# Editing a minibinder against a bacterial DUF6908 protein

The target, a bacterial DUF6908 domain-containing protein: MLFLTHLTTLEPALLNRTGTAVKIVNEPYMALTVENIGLGPRGLPALSICHYGEQNGDLMRDPEMCFELEIEGDRLKEAHPYYFRNDYAGFEQNAIDEDTKIICARMIREQRAFSETWSRNLIEQGFLRAHQATKSA

The starting design, a 64-residue minibinder: DKDSLLMEVLSLMPSFPLTDEEKMEVIAAYRAFPSKGGSDREEGAREFLREMREYLEKIQERRQ

Structure prediction before any mutation:
Amino acid sequence: MLFLTHLTTLEPALLNRTGTAVKIVNEPYMALTVENIGLGPRGLPALSICHYGEQNGDLMRDPEMCFELEIEGDRLKEAHPYYFRNDYAGFEQNAIDEDTKIICARMIREQRAFSETWSRNLIEQGFLRAHQATKSA
Amino acid sequence: DKDSLLMEVLSLMPSFPLTDEEKMEVIAAYRAFPSKGGSDREEGAREFLREMREYLEKIQERRQ
């Protein structure tokens, strides 16, 4: 997911500090939150990336994805999806079984394809520029 | 498969700044799409996605 490669270059703490979070506001699009959530199901560092909608004051994930991070040196080499959730659709995918660690290859392919489309949308919609604008304030 | 279509619908939606109401309309349209399969279902799913994209593009143009 190219978006995460760019964002983690701008915010290196996302790679190595649990609880580091970035919120990007880019009207008229949903706000985006990226957070280091500690370790994923295979023991690698993990990020959550989530668009939040609102329905009567309740936050709605549209969607949330989680990635385990393959880090090389100080840089993100690859983000491996393992989780997808959409609250409007009531839909959730856990691609790695929490107990057995067995990987559902179909879910991985679906989540990766989604993430590539989402990455392109986020870049074209100017989320990196919006983040940089708040940093220089 | 029905889960695959849902993922494609959900993949289409972030391309547009949709309201909650518009998101629920898209999901309702997906839920109304016939669940019973056949050789024509995959072609019908592609047509559904094409029509949904065109609809979303139109409502975005009207808002701008």
């Amino acid at each position: 997911m190219l978006f995460l490669t760019h964002l983690t270059t701008l915010e290196p703490a996302l790679l190595n500090r649990t609880g580091t979070a970035v919120k990007i506001v880019n009207e008229p699009y949903m706000a985006l939150t990226v957070e280091n959530i500690g370790l994923g199901p295979r023991g690698l560092p993990a990020l959550s990336i989530c668009h939040y909608g609102e329905q009567n004051g309740d936050l709605m994930r549209d969607p949330e994805m989680c990635f385990e991070l393959e880090i090389e040196g100080d840089r993100l080499k690859e983000a491996h999806p393992y989780y997808f959730r959409n609250d409007y659709a009531g839909f959730e995918q856990n691609a790695i079984d929490e107990d057995t660690k067995i990987i559902c290859a179909r879910m991985i392919r679906e989540q990766r394809a989604f993430s590539e489309t989402w990455s392109r949308n986020l870049i074209e919609q100017g989320f990196l520029r919006a983040h940089q604008a708040t940093k220089s304030a | 498969d029905k889960d695959s279509l849902l993922m494609e619908v959900l993949s289409l939606m972030p391309s547009f700044p949709l309201t909650d109401e518009e998101k629920m309309e898209v999901i309702a349209a997906y839920r109304a799409f016939p669940s019973k399969g056949g050789s024509d279902r995959e072609e019908g799913a592609r047509e559904f996605l094409r029509e949904m994209r065109e609809y979303l593009e139109k409502i975005q143009e009207r808002r701008q």

The site on the target combines strand residues (including Gln55, Asp62, Phe84, Asn86 and Phe91), a helical face (including Glu110, Phe114, Thr117, Trp118, Asn121 and Gln125) and loops carrying Pro28, Tyr29, Met30, Tyr88 and Ala89. The binder meets it with two helices and the loop between them.

All structures and binding effects here are model predictions, and experiments might show otherwise. Each step is compared with the working design, the best one up to that point.

## Step 1: D3A, L10V and I27Y

Problem: Binder Asp3 touches target Phe91, Leu10 rests on target Phe84, Asn86 and Ala89, and Ile27 on target Tyr88 and Ala89. What do D3A, L10V and I27Y do?

Solution: They bring a large predicted loss and are dropped. Val10 trades its partners for target Pro63 and Phe114, while Tyr27 hydrogen-bonds to target Asp62 and Asn86. Both leave Ala89, so disturbed packing may outweigh the new bonds.

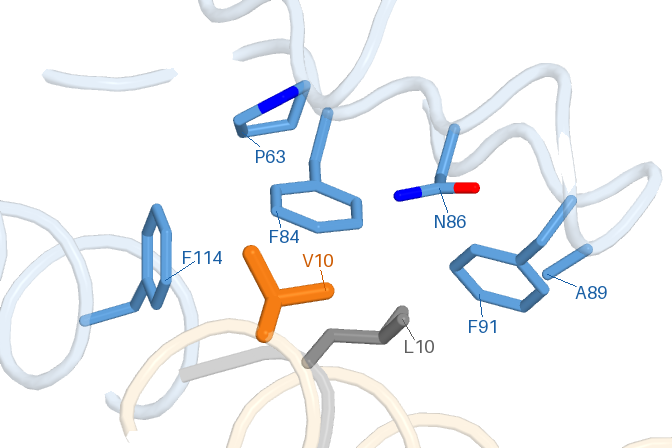
L10V near target Phe84, Asn86 and Phe114, with the old side chain gray, the new one orange and target residues blue. Only one of the repeated predictions is pictured each time, with dashes for its possible hydrogen bonds; the text goes by what most predictions agree on, which may be fewer bonds.

## Step 2: V9L, S15A and D20G

Problem: Binder Val9 has no steady contact, Ser15 hydrogen-bonds to target Asn121, and Asp20 touches target Gln55 and bonds to Tyr88. How do V9L, S15A and D20G fare?

Solution: Predicted affinity holds level, and the working design stays. Leu9 finds no partner, and Ala15 and Gly20 only graze the target, suggesting that neither hydrogen bond is essential.

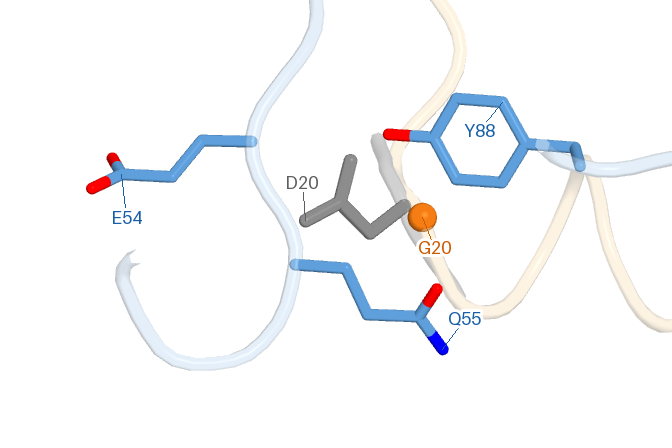
D20G beside target Glu54, Gln55 and Tyr88.

## Step 3: M7I, K23A and R31Q

Problem: Binder Met7 lies against target Phe84, Phe91, Glu110 and Phe114. Lys23 forms a salt bridge with target Asp62, and Arg31 bonds to the backbone of target Ala89. What follows from M7I, K23A and R31Q?

Solution: The trio is expected to reduce affinity sharply and is discarded. The variant cannot be placed reliably on the target. Changing a hydrophobic contact, a charge pair and a hydrogen bond together may remove too much support.

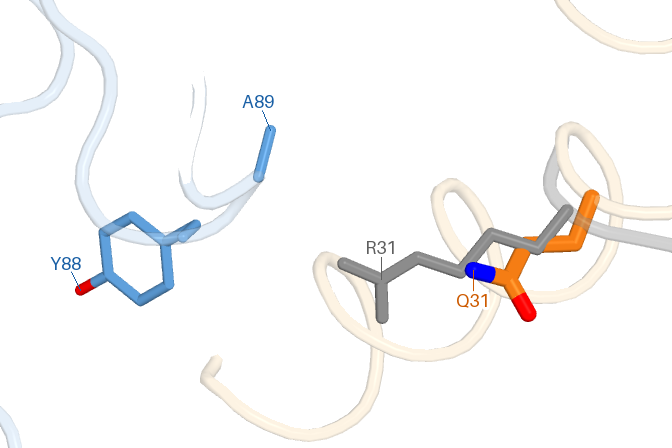
R31Q near target Tyr88 and Ala89, with the variant superimposed on the earlier design's pose.

## Step 4: P14A, P17K and K23R

Problem: Binder Pro14 makes a backbone hydrogen bond to target Gln125, Pro17 sits on target Pro28 and Tyr29, and Lys23 pairs with target Asp62. What happens with P14A, P17K and K23R?

Solution: A predicted loss rules the set out. Arg23 retains the salt bridge and reaches target Met30, but Lys17 leaves Tyr29, and the backbone bond of Ala14 goes to target Asn121. No single cause can be isolated.

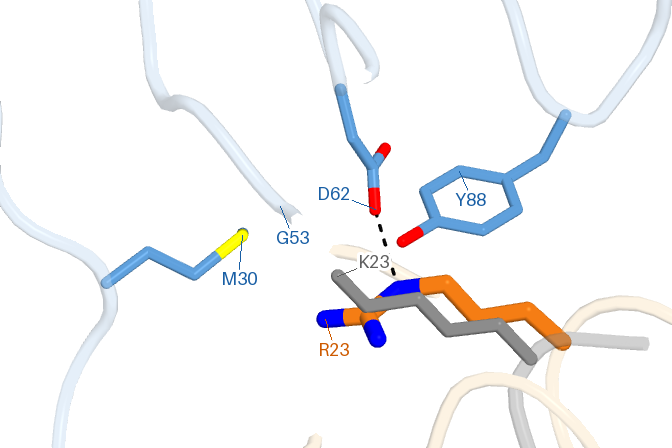
K23R among target Met30, Asp62 and Tyr88.

## Step 5: S11A

Problem: Binder Ser11, in the first helix, touches target Phe114. Does S11A make a difference?

Solution: Affinity is expected to stay about the same, so serine remains. Ala11 touches target Phe114 and Thr117, and the hydroxyl appears dispensable.

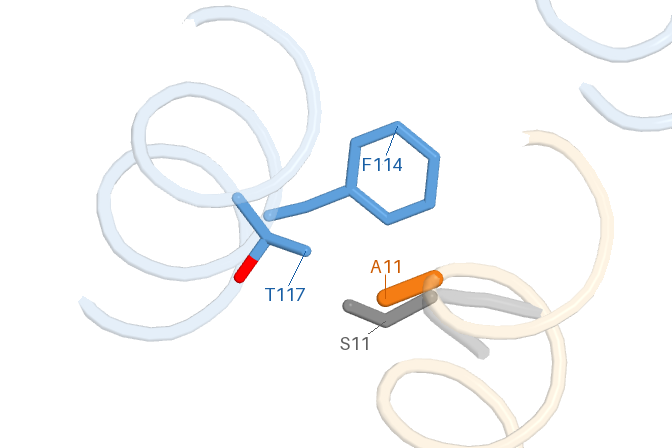
S11A beside target Phe114 and Thr117.

## Step 6: D20H

Problem: Binder Asp20, in the second helix, contacts target Gln55 and hydrogen-bonds to Tyr88. How does D20H compare?

Solution: It is expected to reduce affinity and is not kept. His20 still touches Tyr88 but loses the bond and the Gln55 contact. Glycine was tolerated without either in step 2, so the ring's bulk may be the trouble.

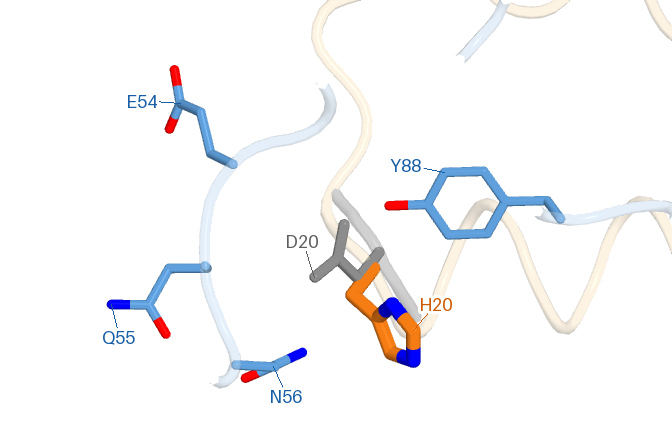
D20H near target Gln55 and Tyr88.

## Step 7: L10A, S11Y and S15E

Problem: Binder Leu10 covers target Phe84, Asn86 and Ala89, Ser11 meets target Phe114, and Ser15 bonds to target Asn121. What comes of L10A, S11Y and S15E?

Solution: The predicted loss is large, and the edits are abandoned. The binder shifts: Tyr11 reaches target Phe84, Gln93 and Gln111, Glu15 moves to target Thr117, and binder Met7 loses Phe84 and Phe114. Shrinking one side chain while enlarging its neighbor probably spoils the helix's fit.

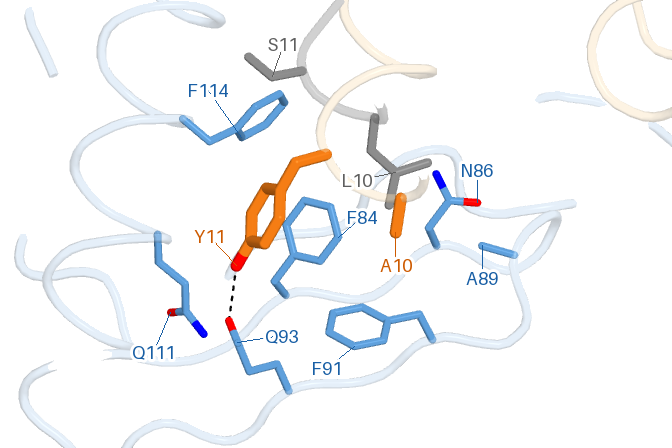
S11Y and L10A near target Phe84, Gln93 and Phe114.

## Step 8: S11T, S15K and M24L

Problem: Binder Ser11, Ser15 and Met24 contact target Phe114, Asn121 and Tyr88, respectively. Where do S11T, S15K and M24L lead?

Solution: They are expected to reduce affinity greatly, so the working design stands. Thr11 adds target Thr117, Leu24 keeps Tyr88, and Lys15 gives up the hydrogen bond, as alanine did without cost. These modest contact changes do not explain the drop.

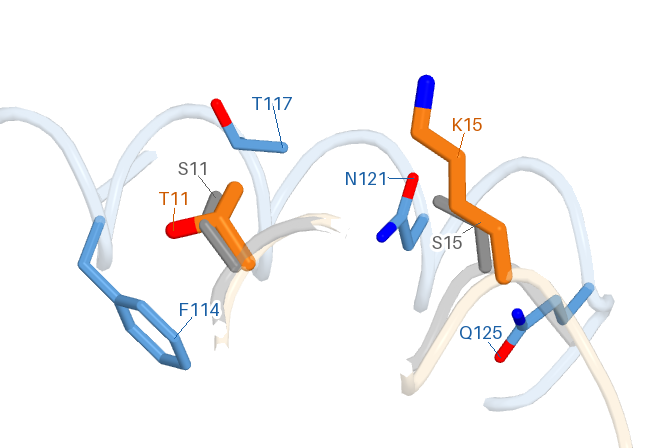
S11T and S15K along target Phe114, Thr117, Asn121 and Gln125.

## Step 9: P14T

Problem: Binder Pro14, in the first helix, bonds to target Gln125 through its backbone. What does P14T do?

Solution: This edit is expected to enhance affinity, and it enters the working design. Thr14 preserves the backbone bond, packs against target Phe114 and Trp118, and hydrogen-bonds to target Asn121. Threonine's methyl and hydroxyl plausibly suit this mix of aromatic and polar neighbors.

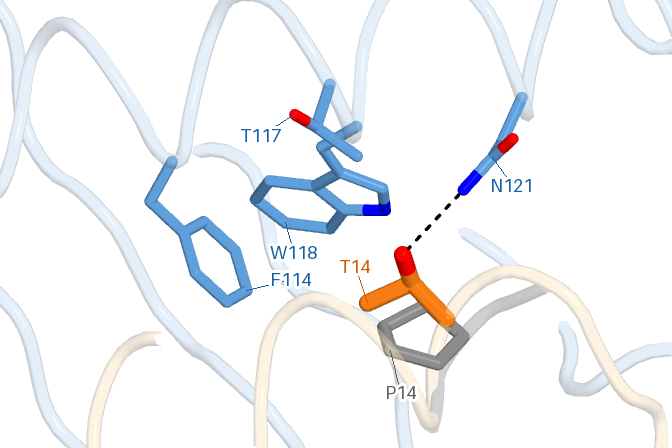
P14T beside target Phe114, Trp118 and Asn121.

## Step 10: L10N

Problem: Binder Leu10 sits against target Phe84, Asn86 and Ala89. How does L10N, similar in size but polar, fare?

Solution: It gives a predicted loss, and leucine stays. Asn10 bonds to Asn86 and touches target Phe114 but leaves Ala89, while binder Thr14 switches its bond from target Asn121 to Trp118. One hydrogen bond probably cannot repay burying an amide among phenylalanines.

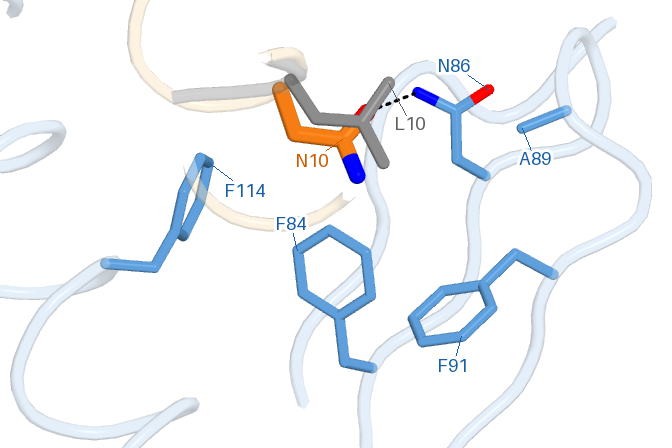
L10N among target Phe84, Asn86, Ala89 and Phe114.

## Step 11: M24R

Problem: Binder Met24, in the second helix, leans on target Tyr88. What is the effect of M24R?

Solution: Predicted affinity is essentially unchanged, and the edit is not adopted. Arg24 only brushes target Gln55 and Tyr88, so methionine's packing seems to contribute little.

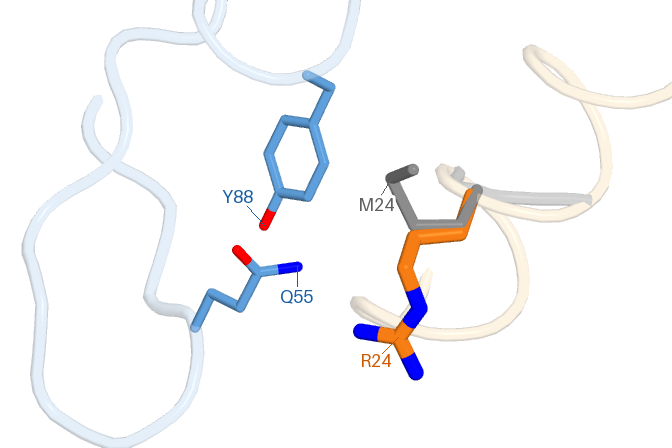
M24R near target Gln55 and Tyr88.

## Step 12: D1N, S11A and P34V

Problem: Binder Asp1 and Pro34 have no steady contacts, and Ser11 touches target Phe114. What do D1N, S11A and P34V do together?

Solution: The result is a predicted gain, and all three are carried forward. Ala11 adds target Thr117, binder Met7 adds target Gln111, Asn1 grazes target Arg106, and Val34 has no steady partner. S11A alone was neutral on the earlier design, so the contacts do not settle the credit.

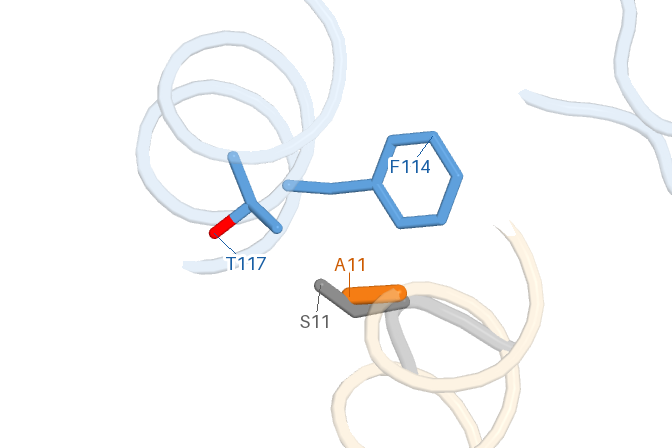
S11A against target Phe114 and Thr117.

## Step 13: M7A, S15P and P17E

Problem: Binder Met7 spans target Phe84, Phe91, Glu110, Gln111 and Phe114. Ser15 bonds to target Asn121, and Pro17 rests on target Pro28 and Tyr29. How do M7A, S15P and P17E compare?

Solution: A large predicted loss excludes them. Ala7 scarcely reaches Phe114, Pro15 touches Asn121 without bonding, and Glu17 leaves Tyr29. An emptied aromatic patch is a plausible cause, though proline may also strain the helix.

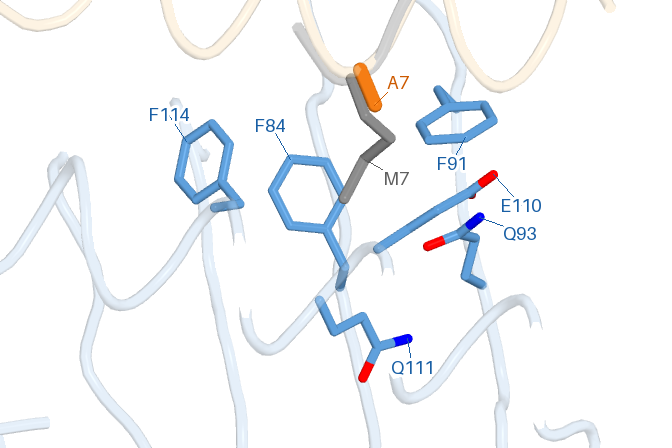
M7A facing target Phe84, Phe91 and Phe114.

## Step 14: S4N, P17R and M24K

Problem: Binder Ser4 grazes target Glu110, Pro17 lies on target Pro28 and Tyr29, and Met24 on target Tyr88. What changes with S4N, P17R and M24K?

Solution: No clear change in affinity is predicted, and none is kept. Asn4 remains peripheral, and Lys24 turns to target Gln55. Arg17 holds both of proline's partners, perhaps through the nonpolar stretch of its side chain.

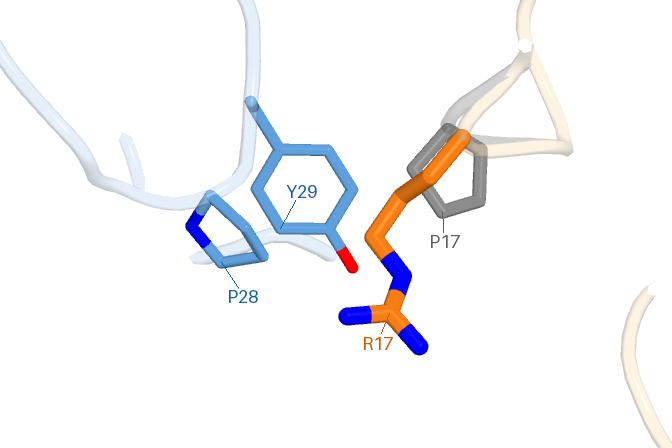
P17R beside target Pro28 and Tyr29.

## Step 15: L10R

Problem: Binder Leu10 contacts target Phe84, Asn86 and Ala89, with target Asp62 nearby. What does L10R bring?

Solution: Affinity is expected to fall steeply, so leucine is retained. Arg10 forms a salt bridge with Asp62 but abandons Phe84 and Ala89, and binder Ile27 loses target Tyr88. The charge pair seems a poor trade for nonpolar packing.

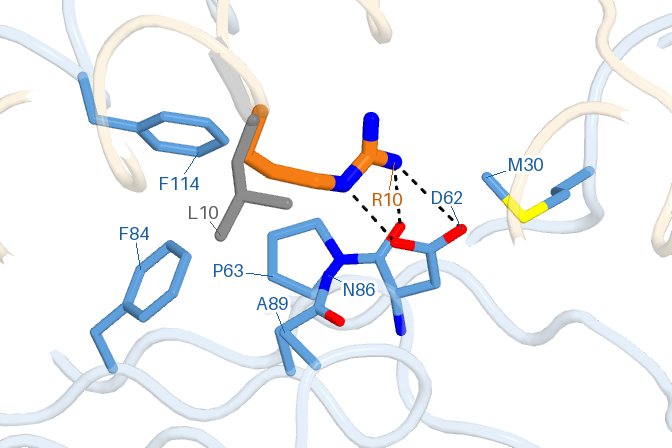
L10R among target Asp62, Phe84, Asn86 and Phe114.

## Step 16: L10H, P17A and D20S

Problem: Binder Leu10 rests on target Phe84, Asn86 and Ala89, and Pro17 on target Pro28 and Tyr29. Asp20 now bonds to target Gln55 and Tyr88. What results from L10H, P17A and D20S?

Solution: This is a predicted loss, and the working design is unchanged. Ala17 keeps its partners, and Ser20 bonds to Tyr88 and the backbone of target Glu54. His10 bonds to Asn86 and leaves Ala89, much as asparagine did, making it a likely but unproven cause.

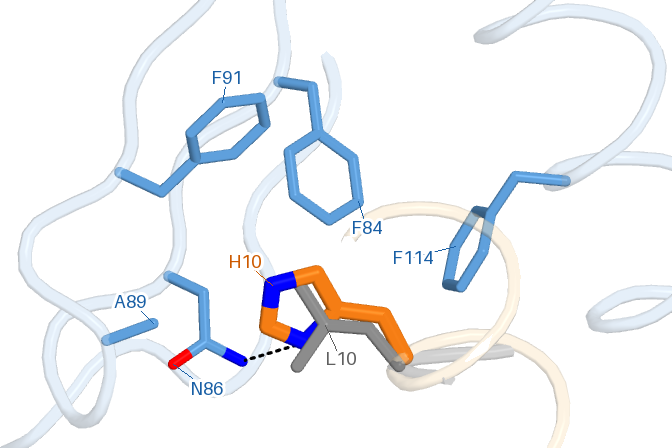
L10H near target Phe84, Asn86 and Phe114.

## Step 17: M7P, L10I and D20R

Problem: Binder Met7 and Leu10 share target Phe84, with Met7 also on Phe91 and Phe114. Asp20 bonds to target Gln55 and Tyr88. How do M7P, L10I and D20R fare?

Solution: They are expected to reduce affinity substantially and are set aside. Pro7 keeps only a glancing contact with Phe114, Ile10 misses target Ala89, and Arg20 makes neither bond. Lost packing and a proline within the helix could both contribute.

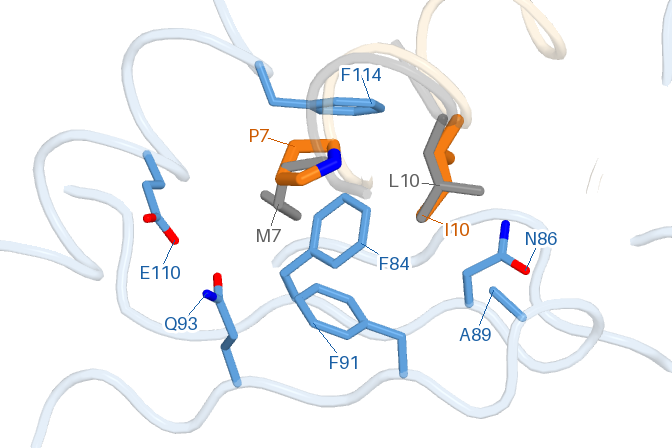
L10I and M7P near target Phe84, Phe91 and Phe114.

## Step 18: S15G

Problem: Binder Ser15 hydrogen-bonds to target Asn121. What happens with S15G, which removes the side chain?

Solution: The predicted effect is neutral, and serine stays. Gly15 only skims target Asn121 and Gln125, which supports the hint from step 2 that this bond adds little.

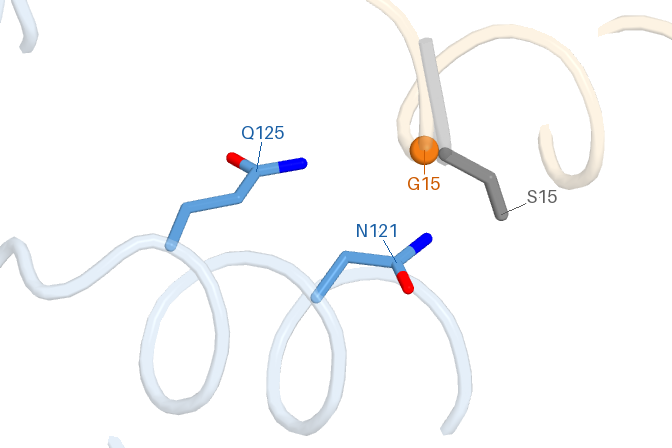
S15G beside target Asn121 and Gln125.

## The resulting design

The best design comes from step 12 and carries D1N, S11A, P14T and P34V. It shows a large predicted gain over the start, with a confidently modelled interface.

Its sequence: NKDSLLMEVLALMTSFPLTDEEKMEVIAAYRAFVSKGGSDREEGAREFLREMREYLEKIQERRQ

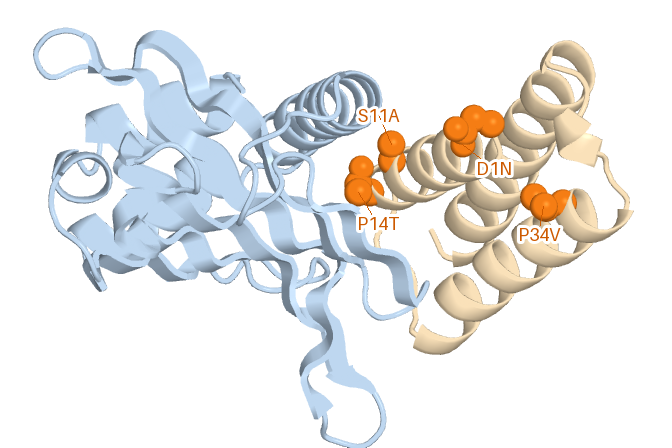
The whole final complex, with the target pale blue, the binder pale orange and side chains that differ from the start as orange spheres.

## What this target wants from a binder

The predictions favor nonpolar side chains over the target's Phe84, Phe91 and Phe114, supplied by binder Met7 and Leu10. Every variant replacing either shows a predicted loss, though only position 10 is tested alone, and there a new hydrogen bond or salt bridge does not compensate. Threonine is favored at binder position 14, where it can both pack and hydrogen-bond against the target helix, with a small residue at position 11.

On the second helix, the favored designs retain Lys23 against target Asp62, Ile27 against target Tyr88 and Ala89, and Arg31 bonded to that alanine's backbone, although these are only edited in groups. Binder positions 15 and 20 tolerate small side chains, while 17 and 24 accept arginine.

The predictions argue against polar or charged residues at binder position 10 and bulky ones at 20. Less certainly, they also disfavor large side chains at 11 and 15 and new prolines in the first helix.